# Side-chain changes in an antibody against a Rhodococcus DUF3263 protein

The target, a DUF3263 domain-containing protein from Rhodococcus: MDAAILEFACRWLPYGGPPPDEIWIGFGMTTPGFDRRLSKILESVAAREVPAEVRARLRTQLSERARRWTIRSRSTLSS

The starting antibody Fv: VH: QVQLVQSGAEVKKPGSSVKVSCKASGGTFSTYVTNWVRQAPGQGLEWMGGILPIYDITNYAQKFQGRVTITADKSTSTAYMELSSLRSEDTAVYYCARPGPGSTPVGIDMGVWGQGTTVTVSS VL: QSVLTQPPSASGTPGQRVTISCSGSSSFLYIYYINWYQQLPGTAPKLLIYDNNKRPSGVPDRFSGSKSGTSASLAISGLQSEDEADYYCAATSILSPILVFGGGIKLTVL

In silico complex, binder last:
Amino acid sequence: MDAAILEFACRWLPYGGPPPDEIWIGFGMTTPGFDRRLSKILESVAAREVPAEVRARLRTQLSERARRWTIRSRSTLSS
Amino acid sequence: QVQLVQSGAEVKKPGSSVKVSCKASGGTFSTYVTNWVRQAPGQGLEWMGGILPIYDITNYAQKFQGRVTITADKSTSTAYMELSSLRSEDTAVYYCARPGPGSTPVGIDMGVWGQGTTVTVSS
Amino acid sequence: QSVLTQPPSASGTPGQRVTISCSGSSSFLYIYYINWYQQLPGTAPKLLIYDNNKRPSGVPDRFSGSKSGTSASLAISGLQSEDEADYYCAATSILSPILVFGGGIKLTVL
Repeated sequence: MDAAILEFACRWLPYGGPPPDEIWIGFGMTTPGFDRRLSKILESVAAREVPAEVRARLRTQLSERARRWTIRSRSTLSS
Repeated sequence: QVQLVQSGAEVKKPGSSVKVSCKASGGTFSTYVTNWVRQAPGQGLEWMGGILPIYDITNYAQKFQGRVTITADKSTSTAYMELSSLRSEDTAVYYCARPGPGSTPVGIDMGVWGQGTTVTVSS
Repeated sequence: QSVLTQPPSASGTPGQRVTISCSGSSSFLYIYYINWYQQLPGTAPKLLIYDNNKRPSGVPDRFSGSKSGTSASLAISGLQSEDEADYYCAATSILSPILVFGGGIKLTVL
């Protein structure tokens, strides 16, 4: 499971990350749930097979996605 | 099973443009990258670019940057490749291709290929 | 310019094992995903190997792929006359959606 999550994330990295429907089809997860699991995987030994530059880009992408999620949630409620 | 069907052969004059279509049937279109690959007579395969319709993301090989435009129409599940300022060395078979059903939509594997479109550029 | 190098030709006899190479020649030393394509004369290419070493359904197990450092190999065991074709490796950068083909290699079965 963790290796599959990491590989999937790497495939979508150049495109801004996986869309919610692709996450659900592949893993049965919500986007926040997937992103939390990926964040944990990046700190594990399993992620050492991935080049350091790719890992750094994935962490940056996760931070950007977390910010967008927060902004969207606030905008939906406060509009 | 996904099929890719391309538009027919074209004969063009130097300096003109050509637009080749690639219609996908039997599967999801918008979340898959459609790639364009050409092959001049007796030459190797050459990637031109690709499009991911769901994000409206296009990427082009540096060689074709400025001359190629790749677009998609999600309502008809059709991708298009337009090459402008044609020269005789653009004479080639042009293919569309995409990942197969068992791989990720954004993989580099091209498991499904169109039949090819011959474009001849002659004066 | 191609960052993937293939020898222009190779040959073998029926029953032999042949290895076809593909190597990186620049700062793309960390090519992550290699695919292999077979092209018979007058036909569209056919995917033989994806993700370095995986076979699509319908591809015989006598075709195998491997990757080590900046190079990749396609091995064909039990060579058959129908294996006479052009073979291309293709790669993408891990950090960019740019795809590159090798120059291709003509395999002759004698």

Antibody residues are marked HC (heavy chain) or LC (light chain) and numbered sequentially along each chain. Unmarked residues belong to the target.

In the starting model, the HC loops gather around the target's Trp12 and a loop bearing Tyr15, Gly17 and Pro19. Both chains meet Arg11, and the LC also reaches Glu7 and a helical patch of Glu53, Val54 and Arg57. All structures and effects here come from computer prediction, with nothing measured in a lab. Each variant is built on and compared with the baseline, the best design so far.

## Tryptophan in place of HC Val106

Problem: HC Val106 in CDR-H3 rests against Arg11, Trp12 and Tyr15. What does a much larger tryptophan do here?

Solution: Computed binding stays about level, and valine remains. The tryptophan leaves Arg11 and makes a backbone hydrogen bond to Tyr15. The pose shifts, bringing HC Tyr55 to Glu22 but breaking the salt bridge from LC Lys54 to Glu7, so gains and losses may cancel.

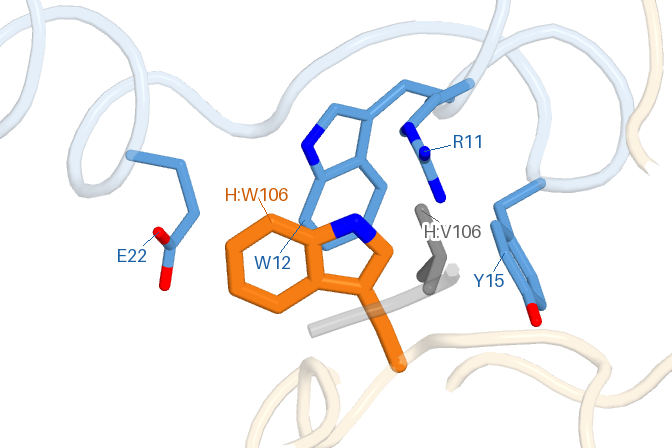
Tryptophan (orange) in place of HC Val106 (gray), with the target's Arg11, Trp12, Tyr15 and Glu22 in blue. Dashes in these pictures mark polar contacts in a single prediction; the description keeps to bonds found in a majority of the models.

## Valine in place of LC Tyr30

Problem: LC Tyr30 in CDR-L1 has no consistent contact with the target. Does a valine there matter?

Solution: The modelled interface improves, and this variant becomes the baseline. Valine grazes Pro51, while LC Leu95 gains a backbone hydrogen bond to Arg57. Removing the large ring may let the neighbouring loops settle against the target.

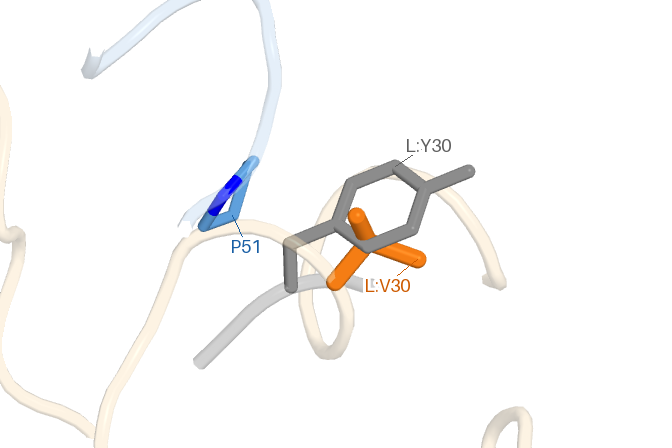
Valine in place of LC Tyr30, shown with Pro51.

## Serine in place of HC Pro105

Problem: In this baseline, HC Pro105 in CDR-H3 only brushes Glu22. How does a more flexible serine fare?

Solution: The predicted effect is neutral, so proline stays. Serine brushes Arg11 instead, HC Val33 meets Tyr15, and LC Leu95 loses its hydrogen bond to Arg57. The loop does not seem to depend on proline's rigidity here.

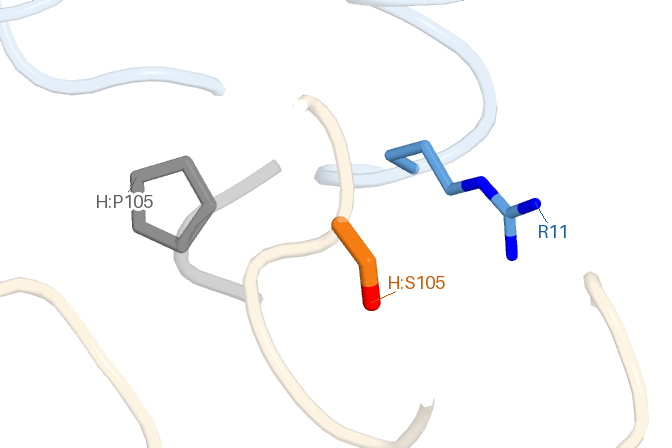
Serine in place of HC Pro105 near Arg11, with the earlier binder overlaid on the new pose.

## Phenylalanine in place of LC Ile94

Problem: LC Ile94 in CDR-L3 lies against Cys10 and Val54. What happens with an aromatic phenylalanine?

Solution: Computed binding goes down, and the change is dropped. Phenylalanine touches the same residues, so the contacts do not explain the loss. A flat ring may simply fit less well than a branched chain.

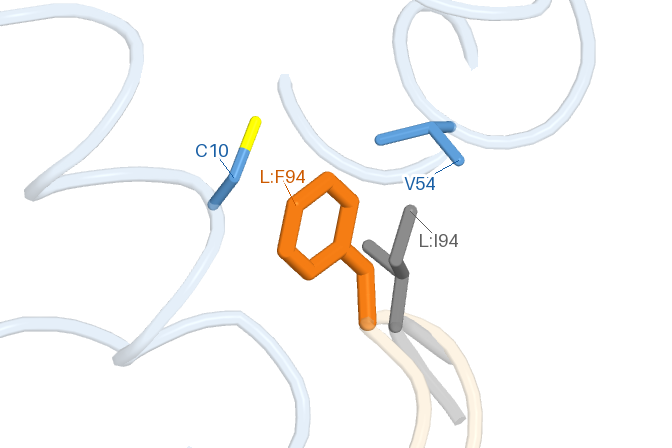
Phenylalanine in place of LC Ile94, beside Cys10 and Val54.

## Lysine in place of HC Leu52

Problem: HC Leu52 in CDR-H2 sits against Tyr15. What follows when it becomes a positively charged lysine?

Solution: The modelled interface deteriorates sharply, and leucine is kept. The antibody cannot be placed reliably, so its new contacts are unknown. A plausible cause is the cost of burying a charge against an aromatic surface.

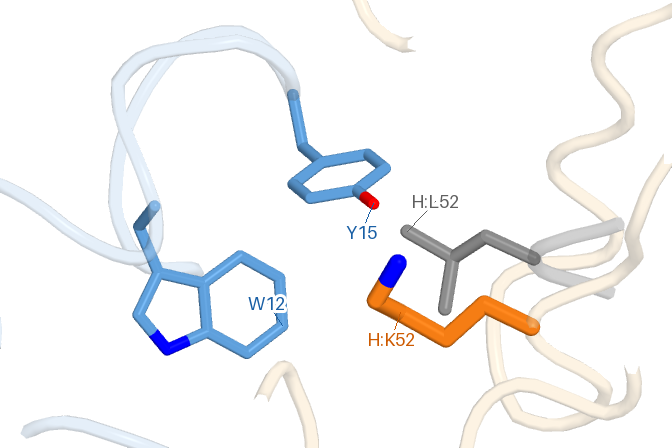
Lysine in place of HC Leu52, shown with Trp12 and Tyr15.

## Tryptophan in place of LC Leu95

Problem: LC Leu95 in CDR-L3 contacts Glu53, Val54 and Arg57, with a backbone hydrogen bond to that arginine. How does tryptophan compare?

Solution: The change is predicted to weaken binding and is set aside. Tryptophan lies against Glu49, Val50 and Pro51 in a shifted pose, and HC Tyr55 loses Trp12, Tyr15 and Gly17. The extra bulk apparently disturbs the other chain's hold.

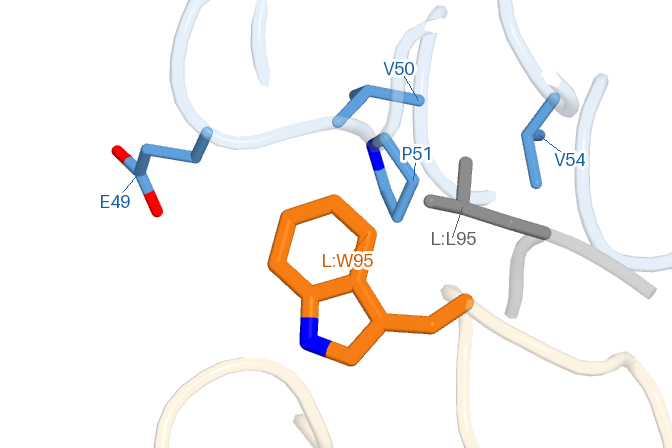
Tryptophan in place of LC Leu95 with Glu49, Val50, Pro51 and Val54, the earlier binder overlaid on the new pose.

## Glycine in place of HC Tyr55

Problem: HC Tyr55 in CDR-H2 nestles among Trp12, Tyr15 and Pro19 and hydrogen-bonds to the Gly17 backbone. What is the effect of glycine?

Solution: The predicted effect is negative, so tyrosine stays. Glycine makes no lasting contact, and nothing elsewhere compensates. The missing ring and hydrogen bond probably account for the decline.

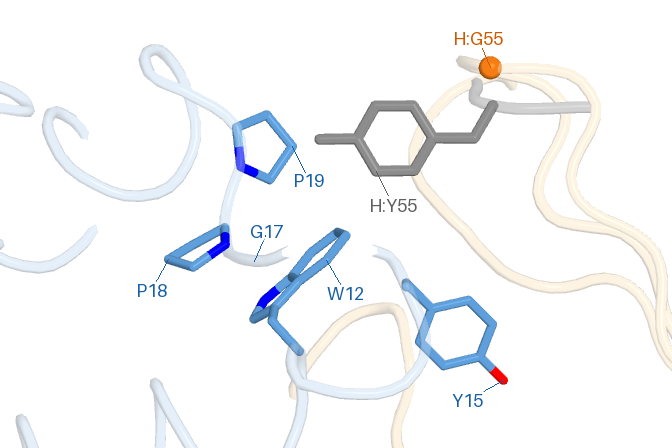
Glycine in place of HC Tyr55, with Trp12, Tyr15, Gly17, Pro18 and Pro19.

## Alanine in place of HC Val106

Problem: HC Val106 still touches Arg11, Trp12 and Tyr15. What comes of shortening it to alanine?

Solution: Computed binding goes up, making this the baseline. Alanine keeps the same partners, while HC Thr31 and HC Ile54 now reach Trp12. Tryptophan is tolerated here with a shift in pose, but a small residue seems to let the other loops draw closer.

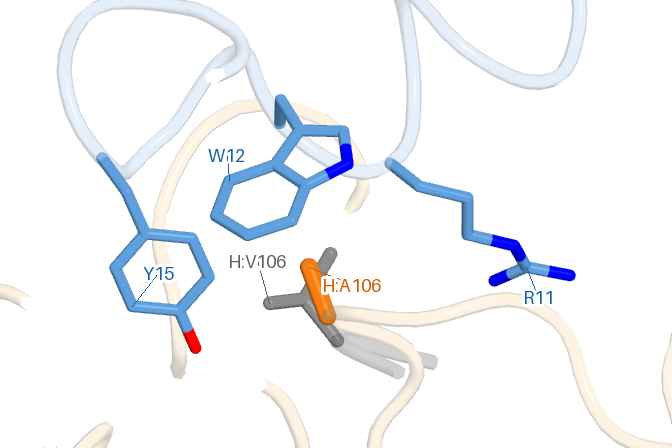
Alanine in place of HC Val106, among Arg11, Trp12 and Tyr15.

## Glutamate in place of LC Ser96

Problem: LC Ser96 in CDR-L3 lightly touches Pro14. Does a negatively charged glutamate make a difference?

Solution: The modelled interface holds about steady, and serine remains. Glutamate forms a salt bridge with Arg57, but the cost of drawing water away from both charges may offset their attraction.

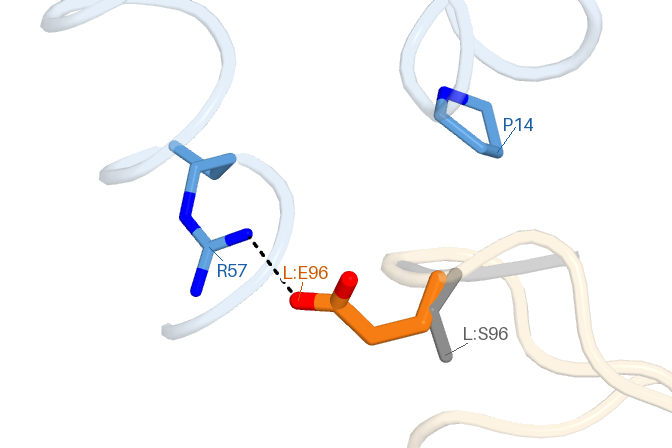
Glutamate in place of LC Ser96, with Pro14 and Arg57.

## Leucine in place of HC Tyr55, tryptophan in place of LC Leu95

Problem: HC Tyr55 engages Trp12, Tyr15, Gly17 and Pro19, while LC Leu95 engages Glu53, Val54 and Arg57. How do leucine and tryptophan, respectively, perform together?

Solution: The predicted effect is strongly negative, and neither is kept. No reliable pose emerges. Disturbing both patches may leave too little to orient the antibody, though each change's share is unknown.

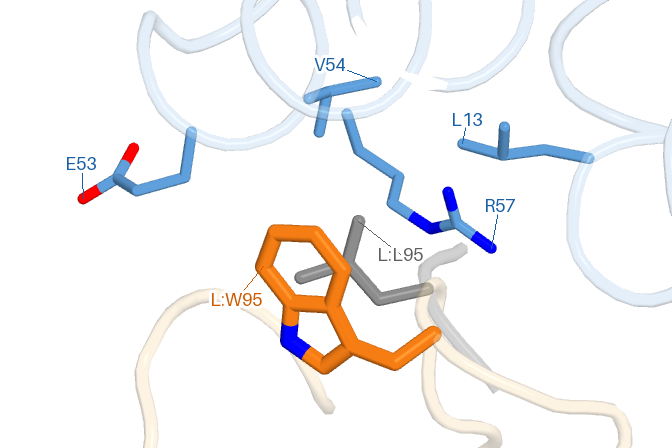
Tryptophan in place of LC Leu95, with Leu13, Glu53, Val54 and Arg57.

## Leucine in place of HC Ile57, tyrosine in place of LC Asp51

Problem: HC Ile57 in CDR-H2 touches Tyr15, and LC Asp51 in CDR-L2 forms a salt bridge with Arg11 near the like-charged Glu7. What if they become leucine and tyrosine?

Solution: Together they are predicted to weaken binding, so the baseline stands. Leucine still meets Tyr15, and tyrosine leans on Arg11 without pairing its charge. HC Thr31 and HC Ile54 also lose Trp12. The lost salt bridge may outweigh any relief from Glu7, but neither change is tested alone.

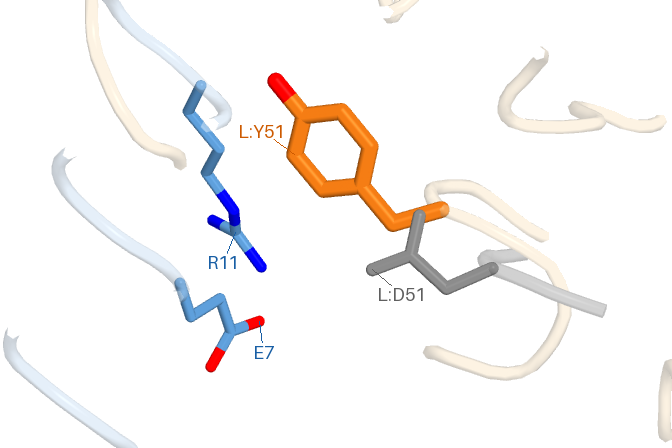
Tyrosine in place of LC Asp51, with Glu7 and Arg11.

## Leucine in place of LC Ile31

Problem: LC Ile31 in CDR-L1 skims Pro51, Glu53 and Val54. What does its isomer leucine do?

Solution: Computed binding is essentially unchanged, and isoleucine stays. Leucine sits more fully on Pro51 and Glu53, but HC contacts with Trp12 and Arg11 thin out, perhaps an even trade.

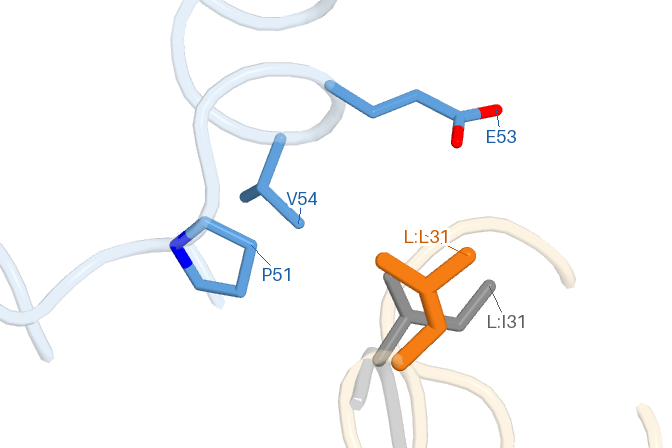
Leucine in place of LC Ile31, with Pro51, Glu53 and Val54.

## Aspartate in place of HC Thr104, glutamine in place of LC Tyr33

Problem: HC Thr104 in CDR-H3 and LC Tyr33 in CDR-L1 both lie against Arg11. How do aspartate and glutamine fare in their places?

Solution: Computed binding goes down steeply, and both are discarded. The aspartate forms a salt bridge with Arg11 but sits near the negative Glu7. Glutamine makes no stable contact, and LC Asp51 loses its own bridge to Arg11. The pair seems to swap one bridge for another while adding repulsion and giving up an aromatic contact.

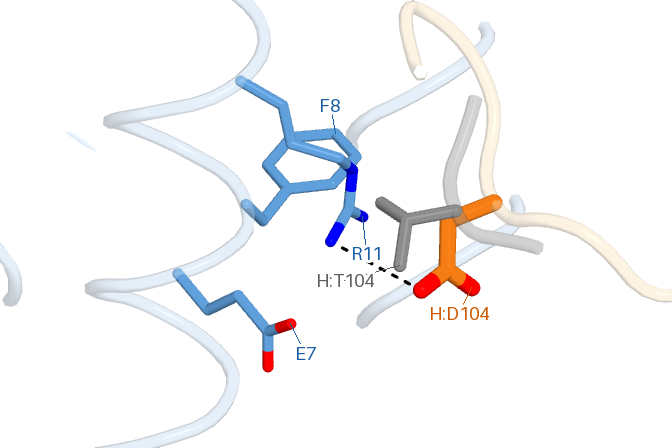
Aspartate in place of HC Thr104, with Glu7, Phe8 and Arg11.

## Tyrosine in place of HC Thr31

Problem: HC Thr31 in CDR-H1 contacts Trp12 and Glu22. What results from a longer tyrosine?

Solution: The modelled interface deteriorates, so threonine is retained. Tyrosine touches Pro19 and Glu22 and hydrogen-bonds to Asp21, but leaves Trp12. HC Ile54 loses Trp12 and Pro19, and HC Ala106 loses Arg11. That packing is probably worth more than the new bond.

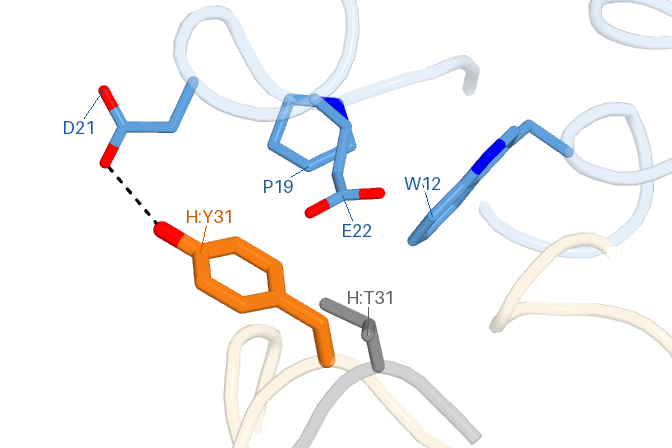
Tyrosine in place of HC Thr31, with Trp12, Pro19, Asp21 and Glu22.

## Proline in place of HC Val33, alanine in place of LC Val30

Problem: HC Val33 in CDR-H1 now just grazes Tyr15, while LC Val30 rests on Pro51. What happens when they become proline and alanine?

Solution: The pair is predicted to strengthen binding and enters the baseline. Each new residue only brushes its predecessor's partner. Elsewhere, HC Pro105 meets Glu22, and Arg11 trades HC Thr104 for contact with HC Ile108 and a hydrogen bond from LC Tyr33. The benefit looks indirect, and this variant alone cannot assign it to either change.

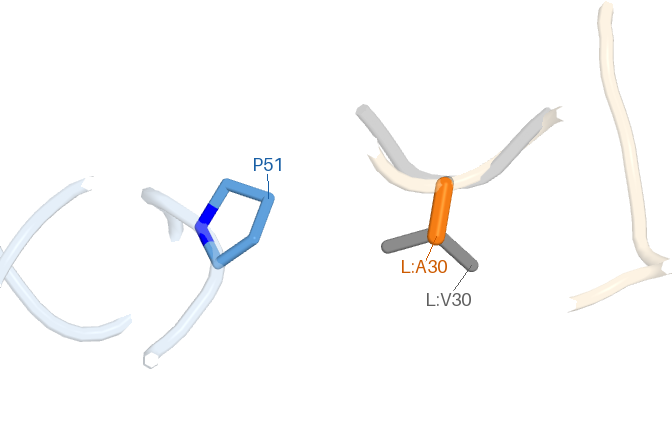
Alanine in place of LC Val30, shown with Pro51.

## Valine in place of HC Pro33

Problem: HC Pro33 makes only glancing contact with Tyr15. What if valine returns while LC Ala30 stays?

Solution: The predicted effect is negative and large, so proline stays. Valine touches Tyr15 just as lightly. HC Thr104 regains Arg11, but HC Leu52 loses Trp12, HC Pro105 loses Glu22 and HC Ile108 loses Arg11. This isolates proline's contribution, which probably lies in shaping the surrounding loops.

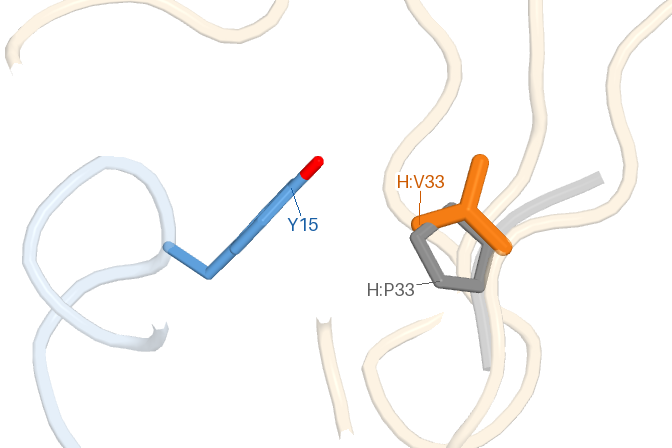
Valine in place of HC Pro33, shown with Tyr15.

## The best design

The best design carries proline in place of HC Val33, alanine in place of HC Val106 and alanine in place of LC Tyr30. Its modelled interface is far better than the starting one and is predicted with confidence.

Its sequence: VH: QVQLVQSGAEVKKPGSSVKVSCKASGGTFSTYPTNWVRQAPGQGLEWMGGILPIYDITNYAQKFQGRVTITADKSTSTAYMELSSLRSEDTAVYYCARPGPGSTPAGIDMGVWGQGTTVTVSS VL: QSVLTQPPSASGTPGQRVTISCSGSSSFLAIYYINWYQQLPGTAPKLLIYDNNKRPSGVPDRFSGSKSGTSASLAISGLQSEDEADYYCAATSILSPILVFGGGIKLTVL

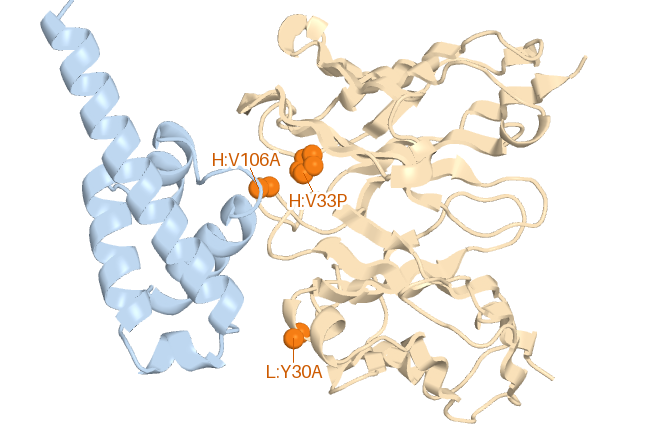
The whole final complex, with the target pale blue, the binder pale orange and side chains that differ from the start as orange spheres.

## What this target wants from a binder

The predictions favor snug, uncharged packing around Trp12 and Tyr15. HC Leu52, HC Ile54 and HC Ile57 supply aliphatic surface, and HC Tyr55 adds a ring and a hydrogen bond to Gly17. Small HC Ala106 and rigid HC Pro33 appear to help these residues seat.

At Arg11 and Glu7, the favored arrangement is an aromatic LC Tyr33, an acidic LC Asp51 and a basic LC Lys54. Near Val54, the aliphatic LC Ile94 and LC Leu95 do better than the aromatics tried. At LC position 30, valine is preferred to tyrosine, while alanine has no demonstrated advantage of its own.

The models argue against lysine at HC position 52, removing the ring of HC Tyr55, and bulky aromatics at HC position 31 or LC positions 94 and 95. Both variants that break the bridge between LC Asp51 and Arg11 also fare worse. An added salt bridge or hydrogen bond does not by itself raise predicted binding, so each change is best judged by what it does to the whole interface.